User: The target is the ethanolamine utilization protein EutQ from Bacillaceae: MSEKKKGVKKMSKALSKDNYTYLSRKPGIQLIRAGSYEKKELNTVLGIPEVKAQILDFPITENKEAITLGLYSMQKATKGFDFKHDFLEIQTVISGKFVLSDDQENNFVAEAGDVVVISPGTTVTFHGESDGEAVYIKHILPEPAFV

The starting design is an 80-residue minibinder: NNQDEADLAEIQALRSQLINVRSRIHDLLDEFDRLEEIEDVSDDELAYYDYLEAEFIAALELRSRLQERLEQVIERRAQQ

A model of the two together, with the target as the first chain:
Amino acid sequence: MSEKKKGVKKMSKALSKDNYTYLSRKPGIQLIRAGSYEKKELNTVLGIPEVKAQILDFPITENKEAITLGLYSMQKATKGFDFKHDFLEIQTVISGKFVLSDDQENNFVAEAGDVVVISPGTTVTFHGESDGEAVYIKHILPEPAFV
Amino acid sequence: NNQDEADLAEIQALRSQLINVRSRIHDLLDEFDRLEEIEDVSDDELAYYDYLEAEFIAALELRSRLQERLEQVIERRAQQ
């Protein structure tokens, strides 16, 4: 074939901006040791200095079926915050409690052992009375401010 | 106050738009990878690639504008 077009493939690598290590690129198990990481303060990203919350995203899979693992904590504070989820997220409460409401008139307290399913299109309010730790999995690429 | 509420709403809207445009960029990169595997590229496939390339450039520009605006709003609030 004398008309092979080389321009078709040259751009995809050079224009990728994320440099993350995605943990699930090859077979095997991986361990993320408790305490081996430092979460980021969420208050500056939210623009609400009074919020006491920390978060950390771990990139797991890339591509259109992206999975991100995250670690999340809150301490009692005078203010909570809203968080819009344009993606599916599942949170498992590890310790303490999270006082939650959403824009669909649901309200509850999630305690250790509970699982919270957050459907895409939901704005969740994490109330300042929350004081706990959770692990989440979300069906979207990591948020750069959280890596 | 009303400005505070407007700022917080803007931050959430910008975050949402950034999530969406990053996802679009990722999907476009995957599609480029698929097209690059084709050994005998047809004229239709070349035209499709050109279309996706234009969409990709637009997405990169939008991402940059959204990120810059988000940083501006957050920085302004931090100076209060």
């Amino acid at each position: 074939m004398s008309e092979k077009k080389k321009g078709v493939k040259k751009m995809s690598k050079a224009l990728s901006k994320d440099n993350y290590t995605y943990l699930s690129r090859k077979p095997g198990i991986q361990l993320i040791r408790a305490g081996s990481y430092e979460k980021k303060e969420l208050n500056t990203v939210l623009g609400i200095p009074e919020v006491k919350a920390q978060i950390l995203d771990f990139p797991i899979t890339e591509n259109k079926e992206a999975i991100t693992l995250g670690l999340y904590s809150m301490q009692k504070a005078t203010k909570g915050f809203d968080f819009k989820h344009d993606f599916l997220e599942i949170q498992t409460v590890i310790s303490g409690k999270f006082v939650l409401s959403d824009d669909q008139e649901n309200n509850f307290v999630a305690e250790a052992g509970d699982v919270v399913v957050i459907s895409p299109g939901t704005t969740v309010t994490f109330h300042g009375e929350s004081d706990g730790e959770a692990v989440y999995i979300k069906h979207i690429l990591p948020e750069p401010a959280f890596v | 106050n009303n400005q505070d509420e407007a700022d917080l709403a803007e931050i959430q809207a910008l975050r949402s738009q950034l999530i969406n445009v990053r996802s679009r960029i990722h999907d476009l990169l995957d599609e480029f990878d698929r097209l690059e595997e084709i050994e005998d590229v047809s004229d239709d496939e070349l035209a499709y690639y050109d279309y996706l390339e234009a969409e990709f450039i637009a997405a990169l520009e939008l991402r940059s504008r959204l990120q810059e605006r988000l940083e501006q709003v957050i920085e302004r609030r931090a100076q209060q």

How does it sit?

Expert: All structures and binding effects here are computed predictions, with no experimental measurements. The binder's first helix makes most of the contacts: Leu8 meets target Ile48, Arg15 forms a salt bridge with target Glu143, and Ile19, Arg22 and His26 lie along target Ile140, Pro144 and Leu141. The second helix reaches target Val8, Met11, Val45 and Gly47.

User: The first mutant changes Ile25 to Leu, Leu60 to Gln, Ile74 to Gln and Ala78 to Met. Of these, only Ile74 has a steady contact, with target Val45. Is recognition compromised?

Expert: No, predicted recognition improves, and this becomes the reference. Gln74 keeps that contact and hydrogen-bonds to the Val45 backbone, while Met78 lies across target Asn43, Thr44, Gly47 and Pro49. Leu25 meets target Ser16, which Gln60 grazes. The longer side chains at 74 and 78 plausibly anchor the helix end, though no replacement is isolated.

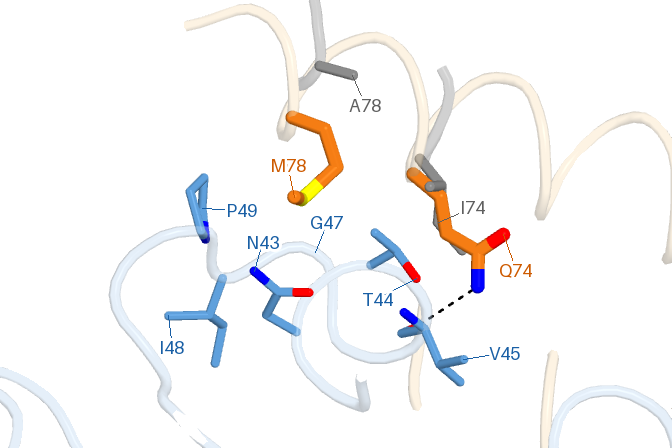
Ala78 to Met and Ile74 to Gln by target Val45, Gly47 and Pro49, with old side chains gray, new ones orange and target residues blue. The close-ups each come from a single predicted structure, whose polar contacts are dashed; the text counts only contacts that most of the models share.

User: Glu36 touches target Val8 and Lys10 and bonds to the Met11 backbone. Does Glu36 to Arg improve binding?

Expert: No, it's predicted to be roughly neutral. Arg36 moves to target Ser12, and binder Leu29 and Phe32 pick up target Leu15, perhaps offsetting the losses.

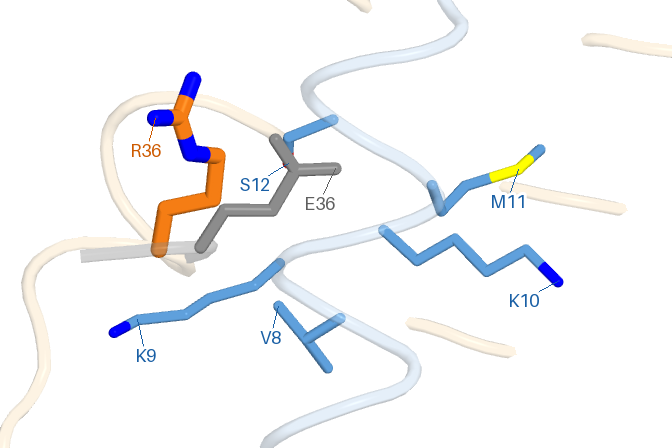
Glu36 to Arg beside target Val8 through Ser12.

User: Next come Leu8 to Gln, His26 to Val, Glu36 to Asp and Arg77 to Asp. The old residues contact, respectively, target Ile48; Asp18, Glu62 and Leu141; Val8, Lys10 and Met11; and Gly47. Is binding unchanged?

Expert: No, predicted binding drops sharply, and the mutant has no reliable placement. Losing a hydrophobic contact and shortening several hydrogen-bonding side chains probably loosens too much at once.

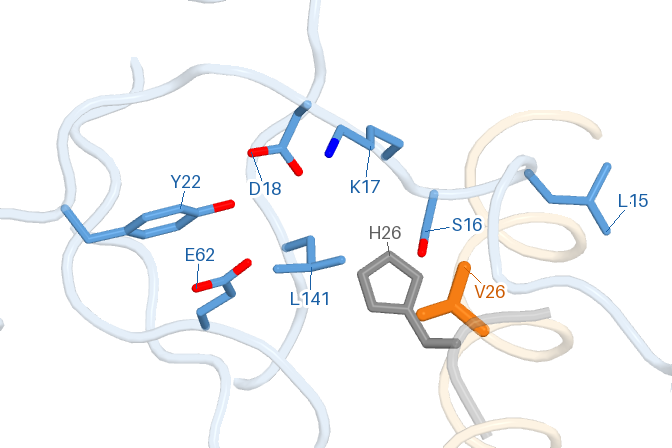
His26 to Val near target Asp18, Glu62 and Leu141.

User: Asp40 brushes target Lys6, and Leu46 rests against target Lys5. Would Asp40 to Glu with Leu46 to Phe improve on the reference?

Expert: No, they come out roughly equal in the prediction. Glu40 reaches target Lys4, and Phe46 touches Lys5 and Val8. This lysine-rich target tail may be too flexible to reward extra contact.

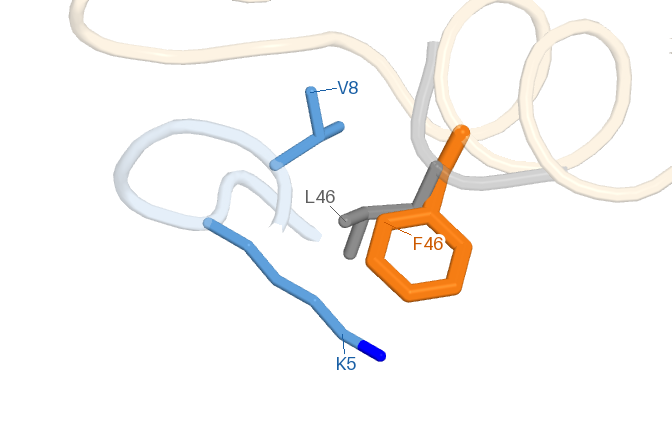
Leu46 to Phe with target Lys5 and Val8.

User: Ile11 leans on target Leu46. True or false: Ile11 to Lys would cost some binding.

Expert: True, the predicted loss is large, with no dependable binding arrangement. This lone replacement likely forces a charge against a hydrophobic patch, where shedding its water is costly.

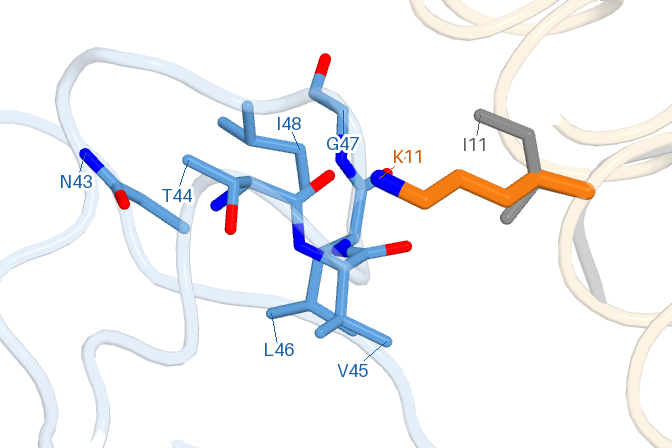
Ile11 to Lys, overlaid on the reference pose, near target Val45, Leu46 and Ile48.

User: Suppose we change Arg15 to Val, Leu29 to Glu, Glu36 to Tyr and Tyr49 to Met. Arg15 contacts target Val45, Phe83 and Glu143, Leu29 touches target Lys17, and the others hold the target's Val8 region. Is this a poorer binder?

Expert: Yes, a far poorer one by prediction, with no convincing complex. Valine cannot form the salt bridge, but the other replacements may contribute too.

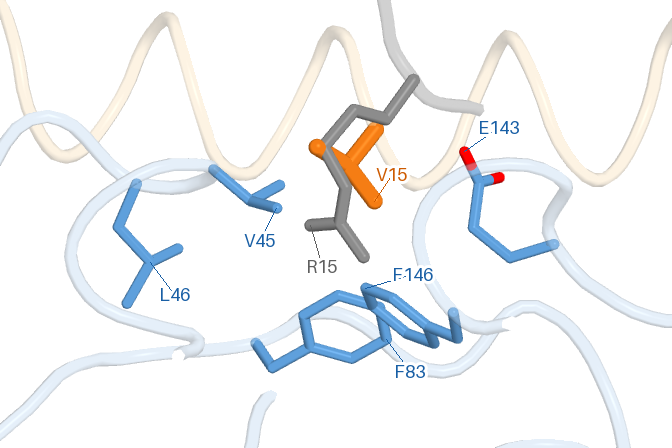
Arg15 to Val near target Val45, Phe83 and Glu143.

User: Now pair Arg15 to Val with Arg22 to Gln, where Arg22 lies against target Pro144. Does that compromise recognition?

Expert: Yes, predicted recognition suffers badly, and the binder's position becomes uncertain. The shared replacement casts suspicion on losing Arg15, although it is never changed alone.

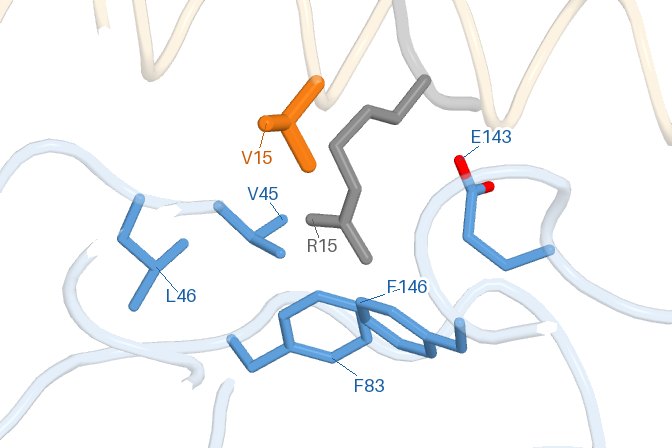
Arg15 to Val beside target Phe83, Glu143 and Phe146.

User: Ser23 only skims target Leu141. Does Ser23 to Tyr improve binding?

Expert: Yes, predicted binding improves, making this the reference. Tyr23 rests against target Lys64, Ile140 and Leu141 and bonds to the Leu141 backbone. Binder Arg22 gains a bond to the target Pro142 backbone and Asp27 a salt bridge to target Lys64, though bonds to target Lys84 and Asp86 disappear. The ring probably fills space that serine leaves empty.

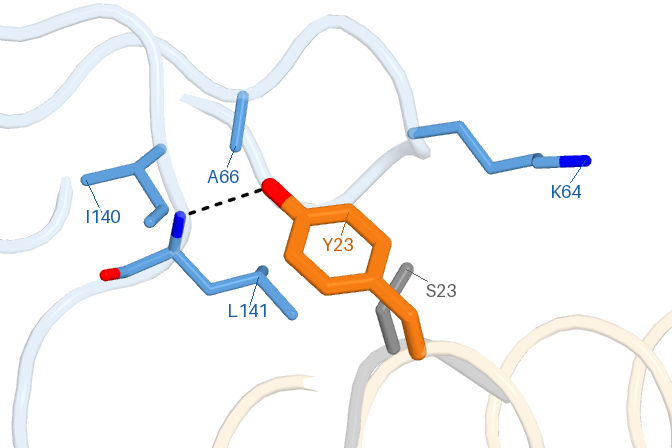
Ser23 to Tyr among target Lys64, Ile140 and Leu141.

User: Val41, in the binder's loop, touches target Gly7 and Val8. Does Val41 to Ser leave binding unchanged?

Expert: Yes, essentially unchanged in the model. Ser41 only brushes that stretch, so the valine's contacts seem to matter little.

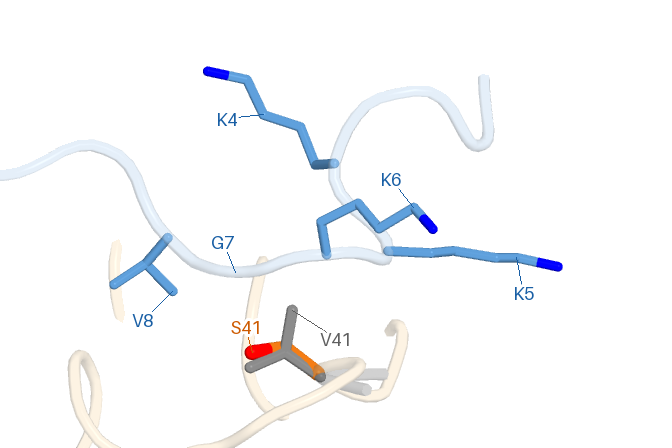
Val41 to Ser alongside target Lys4 through Val8.

User: Take Leu35 to Gln, Ile38 to Leu, Tyr49 to His and Arg63 to Ala. The first two graze the target's tail, Tyr49 holds target Val8, Lys9 and Met11, and Arg63 pairs with target Asp18. Is this an improvement?

Expert: No, the prediction is about level. His49 keeps only Val8, and Ala63 loses the salt bridge. Those interactions look dispensable, unless new contacts, such as binder Ile19 with target Glu143, compensate.

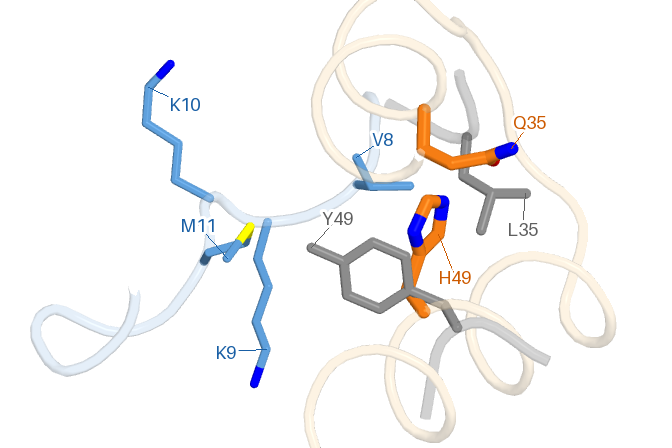
Tyr49 to His and Leu35 to Gln near target Val8 through Met11.

User: Consider Leu29 to Lys, Asp30 to Ser, Arg77 to Leu and Met78 to Val. Leu29 touches target Lys17, Asp30 has no steady partner, Arg77 bonds to the target Gly47 backbone, and Met78 covers the surface around it. True or false: this costs binding.

Expert: True, much predicted binding is lost, and no trustworthy pose remains. Leucine cannot make arginine's side-chain bonds, valine lacks methionine's reach, and Lys29 may repel target Lys17. Any of these could be responsible.

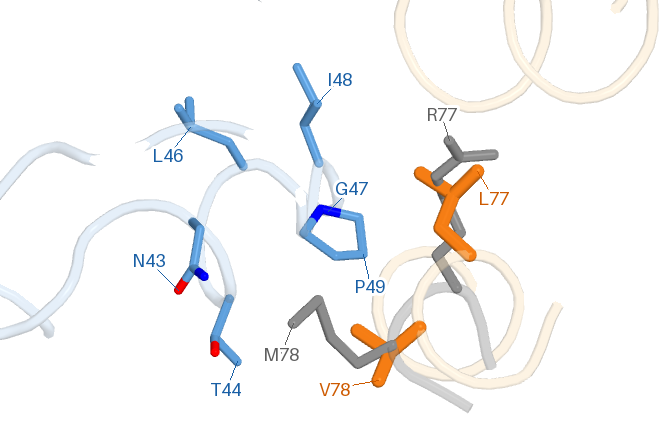
Met78 to Val and Arg77 to Leu near target Asn43, Gly47 and Pro49.

User: His26 now touches target Leu141, and Leu29 target Lys17. With His26 to Trp and Leu29 to Gly, would the binder be poorer?

Expert: No, it's predicted to be better and becomes the reference. Trp26 spans target Lys17, Glu62, Asn63, Lys64 and Leu141 and hydrogen-bonds to Asp18. The Gly29 backbone bonds to target Ser16. The broad indole seems to tie separate target loops together, with glycine possibly making room, but their effects aren't separated.

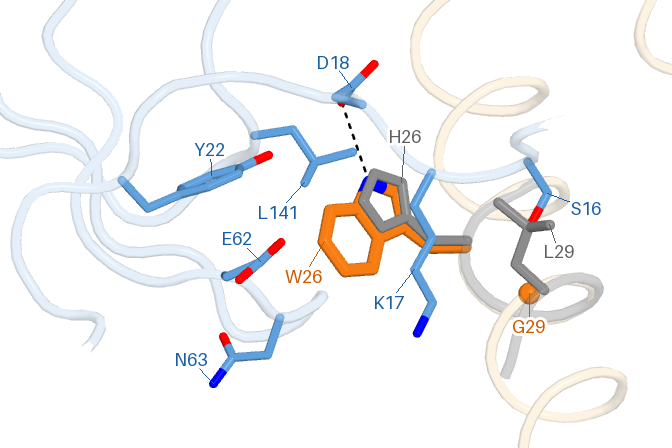
His26 to Trp and Leu29 to Gly among target Ser16, Lys17, Asp18, Glu62 and Leu141.

User: What about Ile11 to Leu, Arg15 to Phe, Arg22 to Gln and Tyr23 to Phe? Ile11 skims target Val45 to Gly47, the arginines pair with target Glu143 and Asp18, and Tyr23 bonds to target Leu141. Is recognition compromised?

Expert: Yes, severely in the prediction, which finds no credible docking. Removing both positive charges and the tyrosine hydroxyl probably strips away polar anchors that hydrophobic bulk cannot replace.

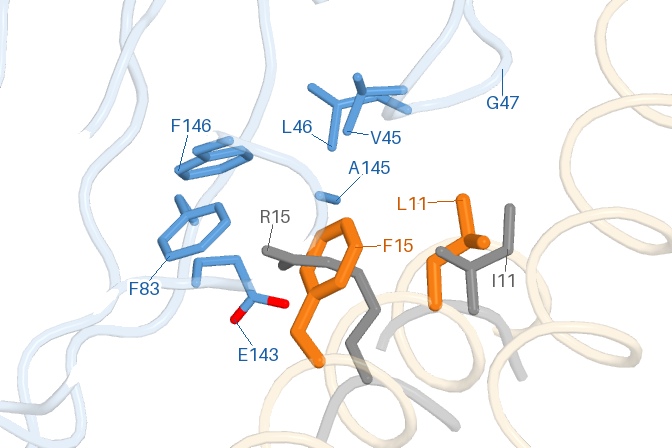
Arg15 to Phe and Ile11 to Leu near target Val45, Leu46 and Glu143.

User: Leu8 sits against target Ile48. Does Leu8 to Ile improve binding?

Expert: No, it's modelled as roughly neutral. Ile8 keeps the contact, as suits a similarly sized hydrophobic residue.

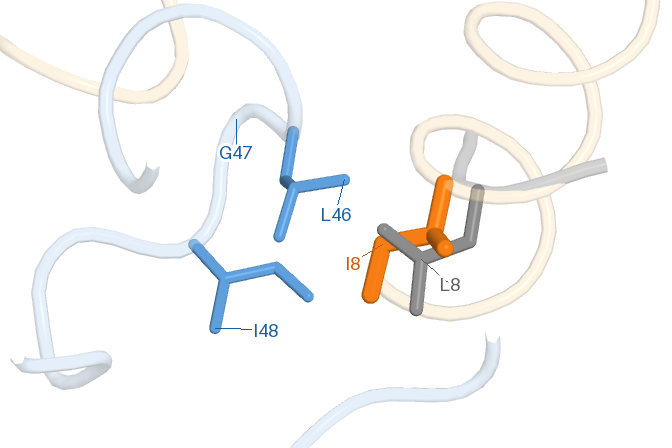
Leu8 to Ile beside target Leu46, Gly47 and Ile48.

User: Gln74 touches target Val45 and bonds to its backbone. Does Gln74 to Phe leave binding unchanged?

Expert: No, predicted binding falls steeply. Phe74 still touches Val45 but cannot make the hydrogen bond. Binder Arg15 also loses its salt bridge to target Glu143, and Met78 loses target Asn43, suggesting that the ring disturbs its neighbors.

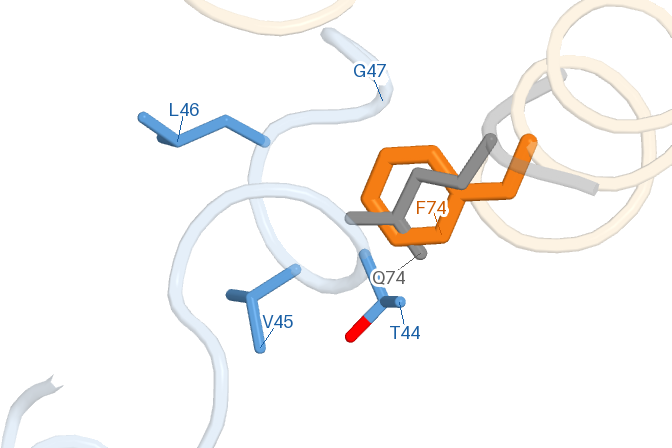
Gln74 to Phe by target Thr44 through Gly47.

User: Leu8 contacts target Ile48, and Met78 target Asn43, Thr44, Gly47 and Pro49. Would Leu8 to Phe with Met78 to Gln beat the reference?

Expert: No, it's a predicted step backward. Phe8 shifts to target Asp82, Gln78 gives up Asn43 and Thr44, and binder Arg15 again loses Glu143. Either the added bulk or the added polarity could unsettle this end.

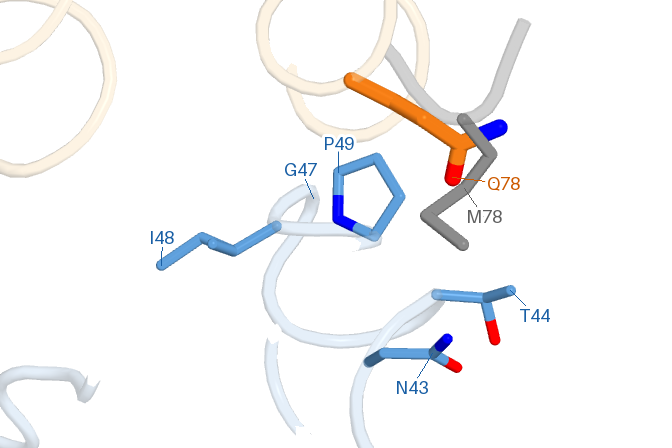
Met78 to Gln near target Asn43, Thr44, Gly47 and Pro49.

User: Try Leu25 to Ser, Trp26 to Leu, Leu35 to Lys and Leu46 to Trp. Leu25 holds target Ser16, Trp26 bridges the target loops, and the other two graze target Val8. True or false: this costs binding.

Expert: True, predicted binding weakens. Ser25 has no steady partner, and Leu26 keeps only target Leu141. Lys35 and Trp46 find contacts on the target's tail, which apparently don't make up for those losses.

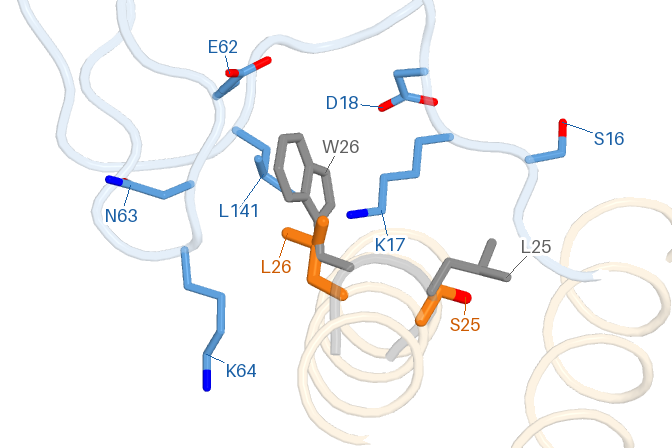
Trp26 to Leu and Leu25 to Ser near target Ser16, Asp18, Glu62 and Leu141.

User: Which design is best overall?

Expert: The reference carrying Tyr23, Leu25, Trp26, Gly29, Gln60, Gln74 and Met78 has a confidently modelled interface and is predicted to bind far better than the start: NNQDEADLAEIQALRSQLINVRYRLWDLGDEFDRLEEIEDVSDDELAYYDYLEAEFIAAQELRSRLQERLEQVQERRMQQ

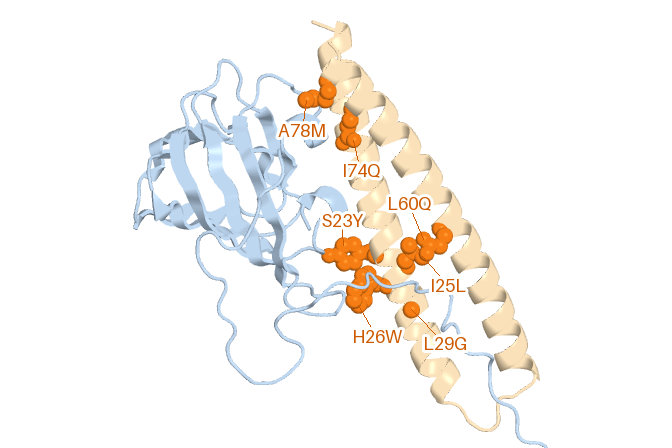
The final complex, with the target pale blue, the binder pale orange and side chains differing from the start as orange spheres.

User: What does this target want from a binder?

Expert: The predictions favor large aromatics that also hydrogen-bond, at binder positions 23 and 26 around target Leu141 and Lys64. Near target Val45 to Pro49, they favor aliphatic residues at 8 and 11, glutamine at 74 and methionine at 78. They also favor keeping arginines at 15, 22 and 77, facing target Glu143, Asp18 and the Gly47 backbone. The clearest single-replacement evidence is for Tyr23, Gln74 and Ile11; most of the rest comes from combinations.

They argue against lysine at 11, phenylalanine at 74, and combinations that shrink 26 or remove those arginines. Positions 36, 40, 41 and 46, facing the target's tail, tolerate the changes tried there on their own or as a pair, but show no predicted gain.